Engineer: The target is a DUF2769 domain-containing protein from Candidatus Bathyarchaeota, possibly a single domain of it.

Target sequence: MTTNKINKSLCICPTCPTYNECAKDNEELLYCVSGRSITCITKESGCICPACKIAENLGLTKDYFCVYGTEKKQRGLK

Starting antibody Fv, numbered sequentially along each chain: VH: EVQLVQSGAEVKKPGESLKISCKGSGYSSTSYLIGWVRQMPGKGLEWMGIIDPDDSTTRYSPSFQGQVTISADKSISTAYLQWSSLKASDTAMYYCARYRLYTPSFDFWGQGTLVTVSS VL: DIQMTQSPSSLSASVGDRVTITCRASQSVYGLLNWYQQKPGKAPKLLIYAADKLQSGVPSRFSGSGSGTDFTLTISSLQPEDFATYYCQQSLGEVYTFGQGTKVEVK

Here is the predicted structure of the unmutated complex.
Amino acid sequence: MTTNKINKSLCICPTCPTYNECAKDNEELLYCVSGRSITCITKESGCICPACKIAENLGLTKDYFCVYGTEKKQRGLK
Amino acid sequence: EVQLVQSGAEVKKPGESLKISCKGSGYSSTSYLIGWVRQMPGKGLEWMGIIDPDDSTTRYSPSFQGQVTISADKSISTAYLQWSSLKASDTAMYYCARYRLYTPSFDFWGQGTLVTVSS
Amino acid sequence: DIQMTQSPSSLSASVGDRVTITCRASQSVYGLLNWYQQKPGKAPKLLIYAADKLQSGVPSRFSGSGSGTDFTLTISSLQPEDFATYYCQQSLGEVYTFGQGTKVEVK
């Protein structure tokens, strides 16, 4: 999946309860593709990943990608 | 200052082509897209589509897919909306607006371009 | 597509009144809801984003609330410059939609 701005516009992370000012200021997006937030998000505060078109199109079933990383990572895969 | 300056009003006949423009200045395009919004006389706002002004990739509303073309020329910071064959029902005000990726909203709007299509 | 329905379609109010406008989505849009003001002959102007966050330069008498399907714009004390049409707009997914608008008129 490409990370161009048009695809980023489908990302709903910026309105998620768990997304914070640090993540916004660092322009973090697409955690389900790129992996967890390294510096900004460490705790769950609510998750809207089930509503995300990107996650749906990729067939993802996990959530809190911003905290725990990609689905592959969460399933214990390389 | 941030500006989105649209081309002037147009009076056209059915069947004619038209390309209107939206020139951006006063900001970096890095975290923004440009959207086009139609407002028919006395009616509300309708989202038509968005474009990345830096690489010209687009996403259209299903209602407007195939009806208009959205394009951009990065070298002059300009987005375009065009019709190959205008209809009387295209009579409307057309706005461009920039869309913030990281706080999803249309935070700055052009002044509008009135397009009138009549016999 | 997600339909956005505003209530009321119009209202009459006096300077100093508290004005409340509602927006209902046909399915949850979570917090992806914006409010715009449009005066006759002018472009829309962003007031509220992310349901309840005030846009820079917008007076604090404007506020937004709600999540999911039901959202409210409130003007705590109406001023003469607030007579306008107000639109809600959702940014969930691939298609953005606006409410039909609420016209706030002089009583």

Analyst: All structures and binding outcomes here are computational predictions, with no experimental measurements behind them.

Engineer: In the first round, does heavy-chain P104H undermine what the starting sequence already does well?

Analyst: No, it is predicted to keep pace. In CDR-H3, proline rests against target P14, whereas histidine hydrogen-bonds to the backbone of target C11. Contacts with target L10 and K24 drop out elsewhere, perhaps offsetting the new bond. The starting sequence remains the parent sequence, on which the next edit is made.

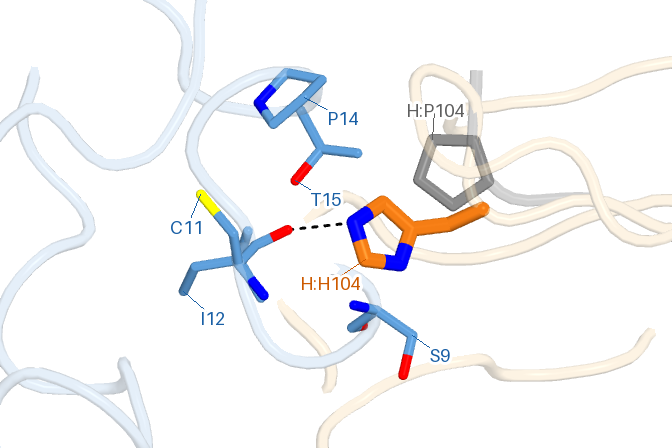
Heavy-chain P104H near target C11, P14 and T15, with the old side chain gray, the new one orange and target residues blue. In every panel, a dashed line is a polar contact in that particular model; some don't hold up in repeat predictions, and the text doesn't count them.

Engineer: How does heavy-chain Y32I with light-chain L32M fare against the parent sequence?

Analyst: About equally in the predictions, so neither is kept. Heavy-chain position 32, in CDR-H1, bonds to target K5 through its backbone, which isoleucine also supplies. In CDR-L1, methionine covers target I12 and T15 much as the similarly sized leucine does.

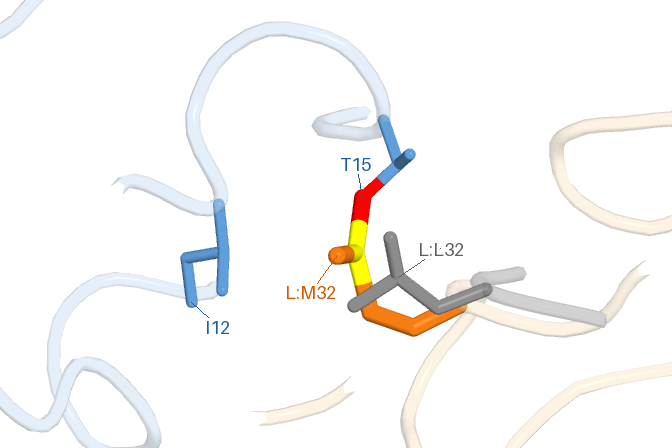
Light-chain L32M beside target I12 and T15.

Engineer: Does heavy-chain Y102W help or hurt?

Analyst: Neither, by prediction, and tyrosine stays. This CDR-H3 ring lies against target E27 and L29, while tryptophan lies against K24 and E27. Light-chain Y49 gains a hydrogen bond to target K24, and heavy-chain R59 leaves target L10. Either aromatic seems to offer a suitable broad face.

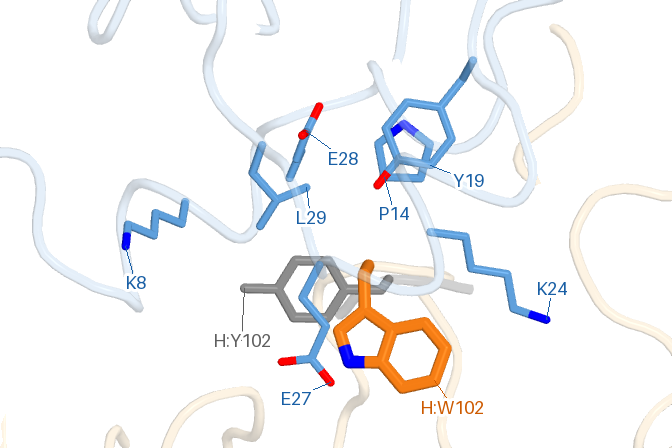
Heavy-chain Y102W among target residues including K24, E27 and L29.

Engineer: Does heavy-chain Y32E weaken the parent sequence?

Analyst: No, predicted binding holds level, and the edit is set aside. The backbone hydrogen bond to target K5 survives again. With aromatic, branched and acidic residues all tolerated, this side chain probably contributes little.

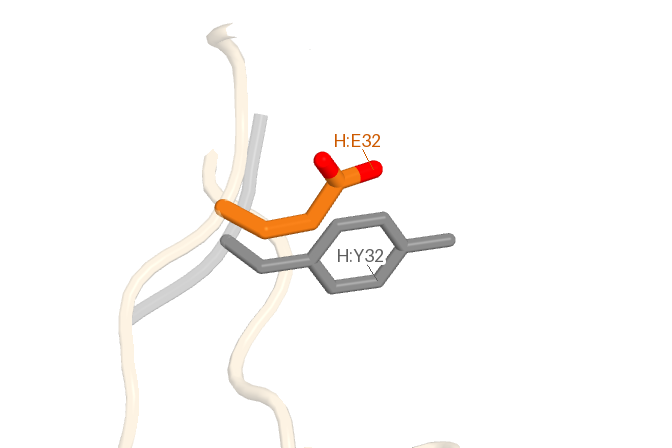
Heavy-chain Y32E, with no target residue near enough to draw.

Engineer: How does light-chain L32P compare?

Analyst: It is predicted to fare better and joins the parent sequence. Proline keeps leucine's contacts with target I12 and T15, and light-chain A50 now reaches T15 too, although heavy-chain R59 loses target L10. A more compact side chain may let the light chain settle closer to this patch.

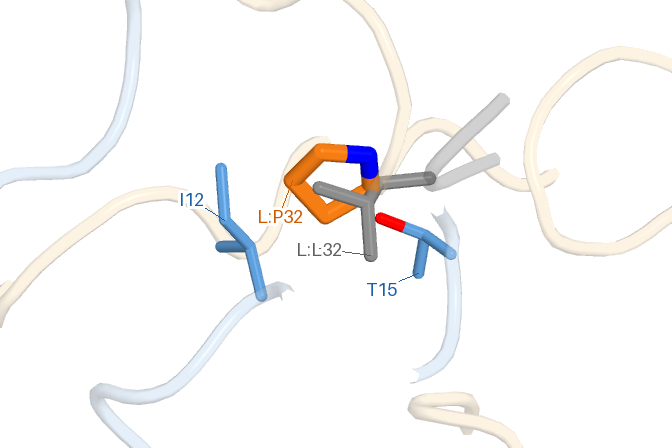
Light-chain L32P next to target I12 and T15.

Engineer: Do heavy-chain Y99F and P104H together help or hurt?

Analyst: They help in the predictions, and both are carried forward. Position 99 in CDR-H3 only grazes target S9, with or without its hydroxyl. At 104, proline's contacts with target P14 and T15 give way to histidine hydrogen-bonding to the S9 and C11 backbone and resting on I12 and T15. Heavy-chain T57 and R59 also reach target I6, while heavy-chain R100 comes near the like-charged target K24.

Histidine's ring suits a site that mixes polar backbone with nonpolar surface. But P104H alone made no clear difference on the earlier parent sequence, so the credit belongs to the pair.

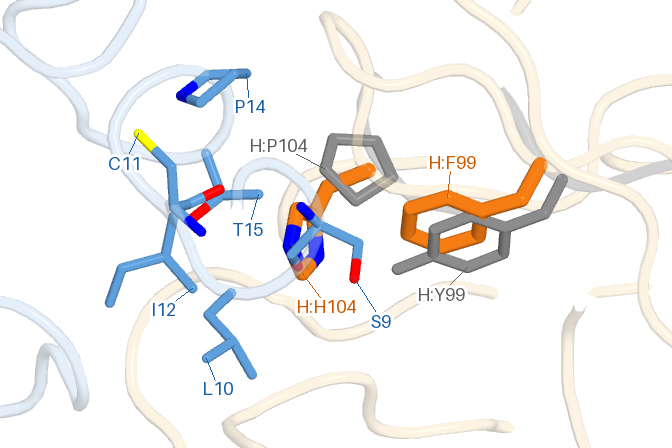
Heavy-chain P104H and Y99F alongside target S9, C11, I12, P14 and T15.

Engineer: Does heavy-chain T58S undercut the parent sequence?

Analyst: No, it is expected to keep pace, and threonine stays. Both residues merely brush target I6 from CDR-H2, so the lost methyl probably does little. Heavy-chain L33 picks up target S9 without shifting the outcome.

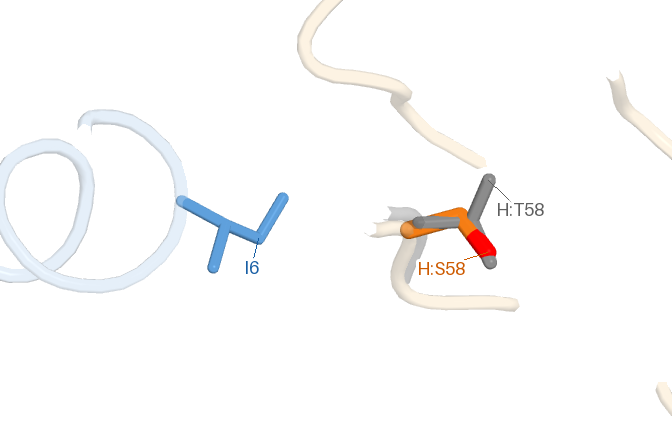
Heavy-chain T58S near target I6.

Engineer: How does the light-chain G93S variant do?

Analyst: About the same in the model, so it is not adopted. This CDR-L3 glycine only skims target L10 and K53, and serine makes no lasting contact. Heavy-chain L33 again meets target S9. Position 93 appears peripheral.

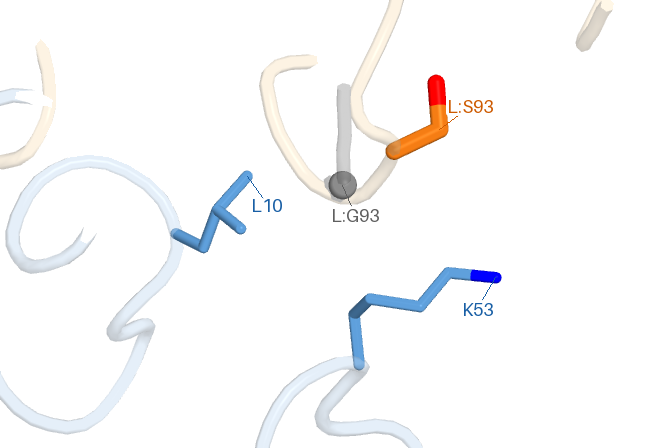
Light-chain G93S near target L10 and K53.

Engineer: Is light-chain E94D a help or a hindrance?

Analyst: Neither, according to the predictions, and glutamate stays. Both acids sit in marginal contact with target L10 and K53, so their length seems unimportant. The hydrogen bond to the target S9 backbone passes from heavy-chain H104 to light-chain Y96, plausibly an even trade.

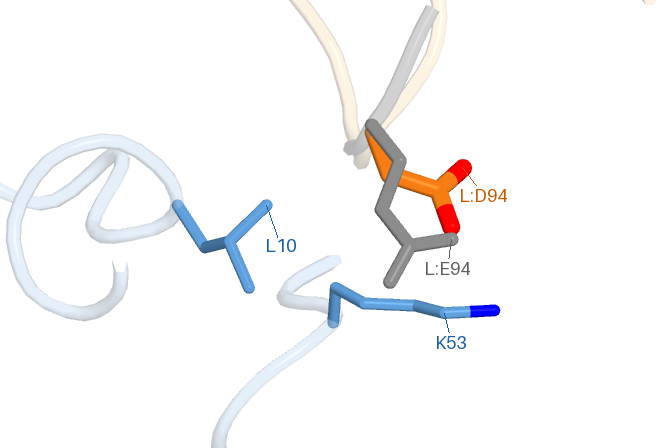
Light-chain E94D beside target L10 and K53.

Engineer: Does light-chain P32A undermine the parent sequence?

Analyst: No, it keeps pace in the predictions, though proline is retained. Alanine holds target T15 but lets go of I12, with mixed gains and losses elsewhere. Since alanine matches proline, while methionine only matched leucine, small size may matter more here than proline's rigidity.

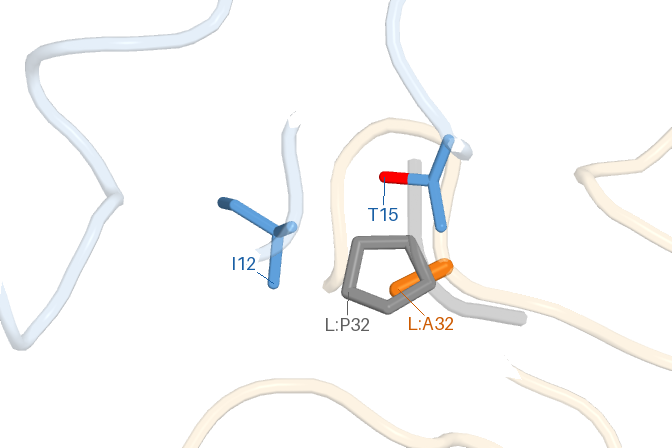
Light-chain P32A with target I12 and T15.

Engineer: How does light-chain A50D measure up?

Analyst: It is predicted to fare far worse and is dropped. This CDR-L2 position touches target T15 either way, but light-chain P32 loses target I12, heavy-chain R59 loses target I6, and heavy-chain S31 loses its hydrogen bond to target E27. A likely reason is that aspartate puts a charge against the uncharged P14 and T15 surface, where it must shed water without an opposite charge to compensate.

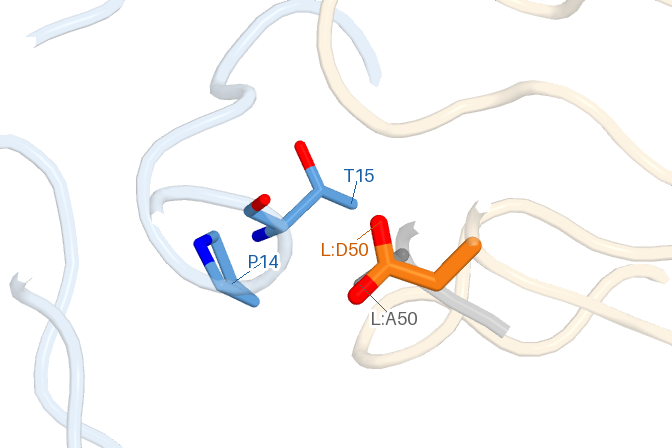
Light-chain A50D beside target P14 and T15.

Engineer: Does heavy-chain R100Y help or hurt?

Analyst: It helps predicted binding and enters the parent sequence. The CDR-H3 arginine sits near target K24, positive against positive. Tyrosine removes that pairing and hydrogen-bonds to target E27. Heavy-chain L33, R59 and T103 gain contacts with target S9, L10 and K24 respectively, while CDR-H1 releases target K5. Relieved repulsion and the new bond may both contribute.

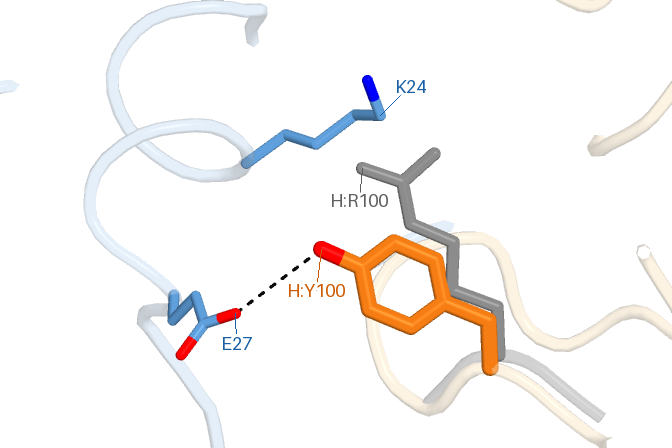
Heavy-chain R100Y near target K24 and E27.

Engineer: Does heavy-chain S31K erode what the parent sequence does well?

Analyst: No, the prediction is about level, and serine stays. Its hydrogen bond from CDR-H1 to target E27 becomes a lysine salt bridge, and the loop regains target K5. However, heavy-chain Y100 loses its own bond to E27, and contacts with target S9 and L10 fall away. Lysine may just displace another partner for the same acid.

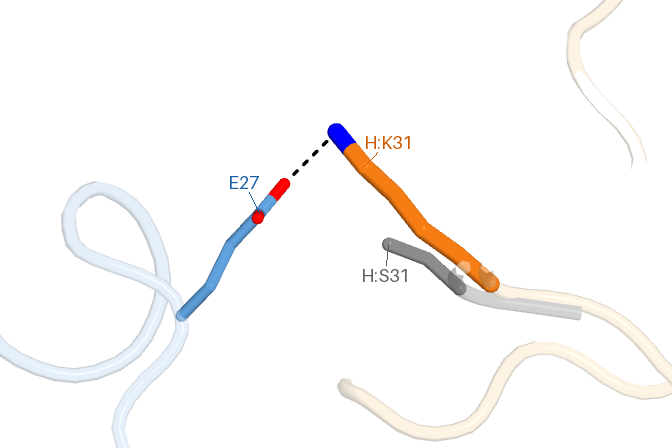
Heavy-chain S31K next to target E27.

Engineer: How does light-chain S91R fare?

Analyst: Far worse in the predictions, so it is discarded. This CDR-L3 serine hardly reaches target I12, whereas arginine presses against L10 and I12 and hydrogen-bonds to the S9 backbone. Heavy-chain D52 also gains a salt bridge to target K8. Yet heavy-chain F99 and L101 both lose target S9, and L101 loses target L29. The long, charged side chain probably crowds CDR-H3 out of position, costing more than the new contacts return.

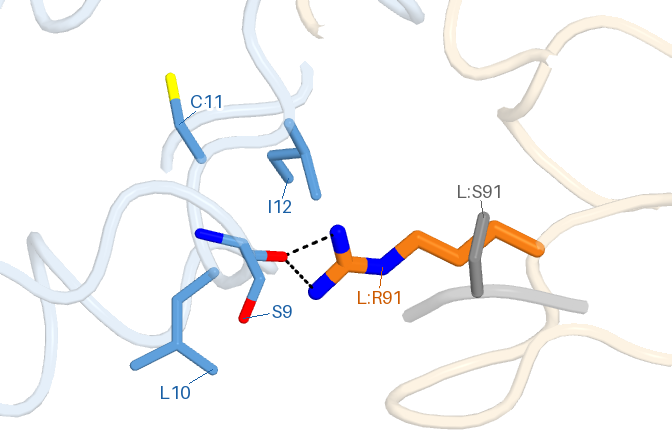
Light-chain S91R against target S9, L10, C11 and I12.

Engineer: Does heavy-chain Y102G improve or impair binding?

Analyst: It is predicted to impair it, and tyrosine stays. The ring spans target E27, E28 and L29, while glycine scarcely reaches P14 and K24. Neighboring heavy-chain Y100 and T103 lose target E27 and K24, and new polar contacts to target K8 and K24 do not make up for it. With tryptophan tolerated earlier, this suggests a large ring both covers the surface and steadies the loop.

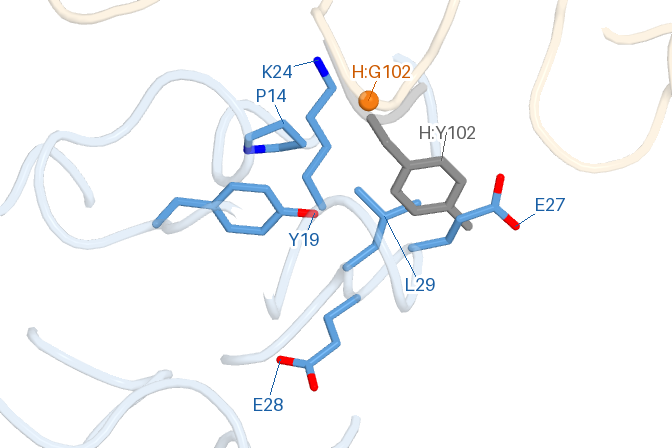
Heavy-chain Y102G amid target residues including P14, K24, E27, E28 and L29.

Engineer: Do heavy-chain H104K and light-chain G31A together undermine the parent sequence?

Analyst: Yes, the pair is predicted to bind worse, and neither is kept. Lysine preserves histidine's contacts with target C11, I12 and T15 and adds a hydrogen bond to the S9 backbone. In CDR-L1, alanine settles against target T15, which glycine only grazes. Meanwhile heavy-chain F99, heavy-chain L101 and light-chain P32 lose target S9, L29 and I12 respectively. A partly buried charge or the extra methyl could be responsible, but the contacts cannot say which.

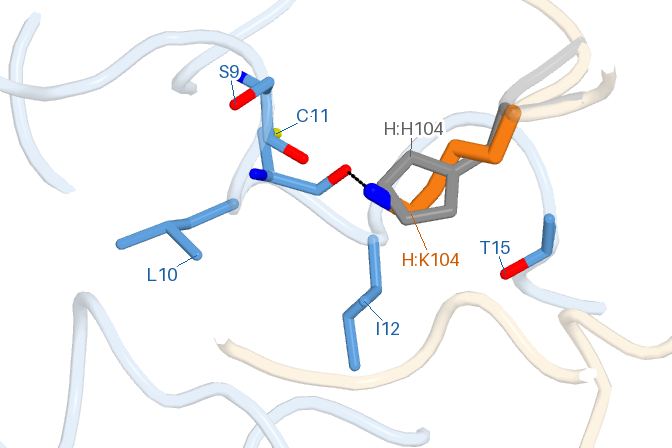
Heavy-chain H104K near target S9, C11, I12 and T15.

Engineer: Which design comes out best overall?

Analyst: The one carrying light-chain L32P with heavy-chain Y99F, R100Y and P104H. It is predicted to bind far better than the start, with a confidently modelled interface.

Final sequence: VH: EVQLVQSGAEVKKPGESLKISCKGSGYSSTSYLIGWVRQMPGKGLEWMGIIDPDDSTTRYSPSFQGQVTISADKSISTAYLQWSSLKASDTAMYYCARFYLYTHSFDFWGQGTLVTVSS VL: DIQMTQSPSSLSASVGDRVTITCRASQSVYGPLNWYQQKPGKAPKLLIYAADKLQSGVPSRFSGSGSGTDFTLTISSLQPEDFATYYCQQSLGEVYTFGQGTKVEVK

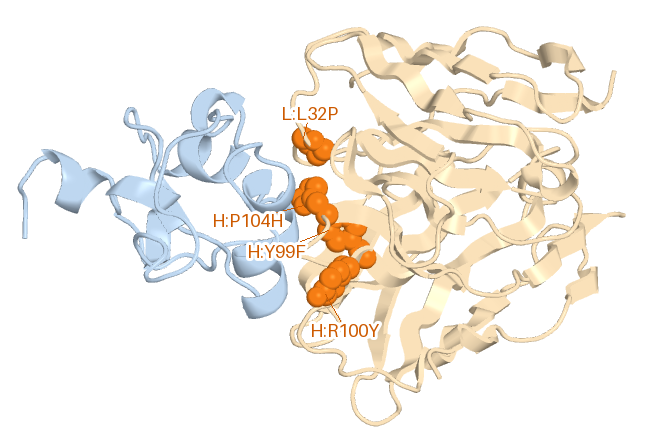
The whole final complex, with the target pale blue, the binder pale orange and side chains that differ from the start as orange spheres.

Engineer: What does this target want from a binder?

Analyst: The predictions favor an interface centered on CDR-H3. Against target K24 through L29, they favor an aromatic at heavy-chain 102 and neutral tyrosine at 100, which shares target E27 with heavy-chain S31. Nonpolar heavy-chain L101 bridges target K8, S9 and L29. Heavy-chain H104, favored in combination with F99, bonds to the target C11 backbone and covers I12 and T15.

On that same patch, the predictions favor small, uncharged light-chain residues: proline or alanine at 32, alanine at 50 and serine at 91. Light-chain Y30 and L92 add nonpolar contact around target A51, and heavy-chain D55 pairs with target K5, though no edit probes those positions. Heavy-chain 32 and 58 and light-chain 93 and 94 tolerate the substitutions tried.

The predictions disfavor an acid against target T15, a bulky cation at light-chain 91, arginine near target K24 and removal of the ring at heavy-chain 102. Extra hydrogen bonds or salt bridges bring no predicted gain here when they come at the expense of CDR-H3's hold on the target.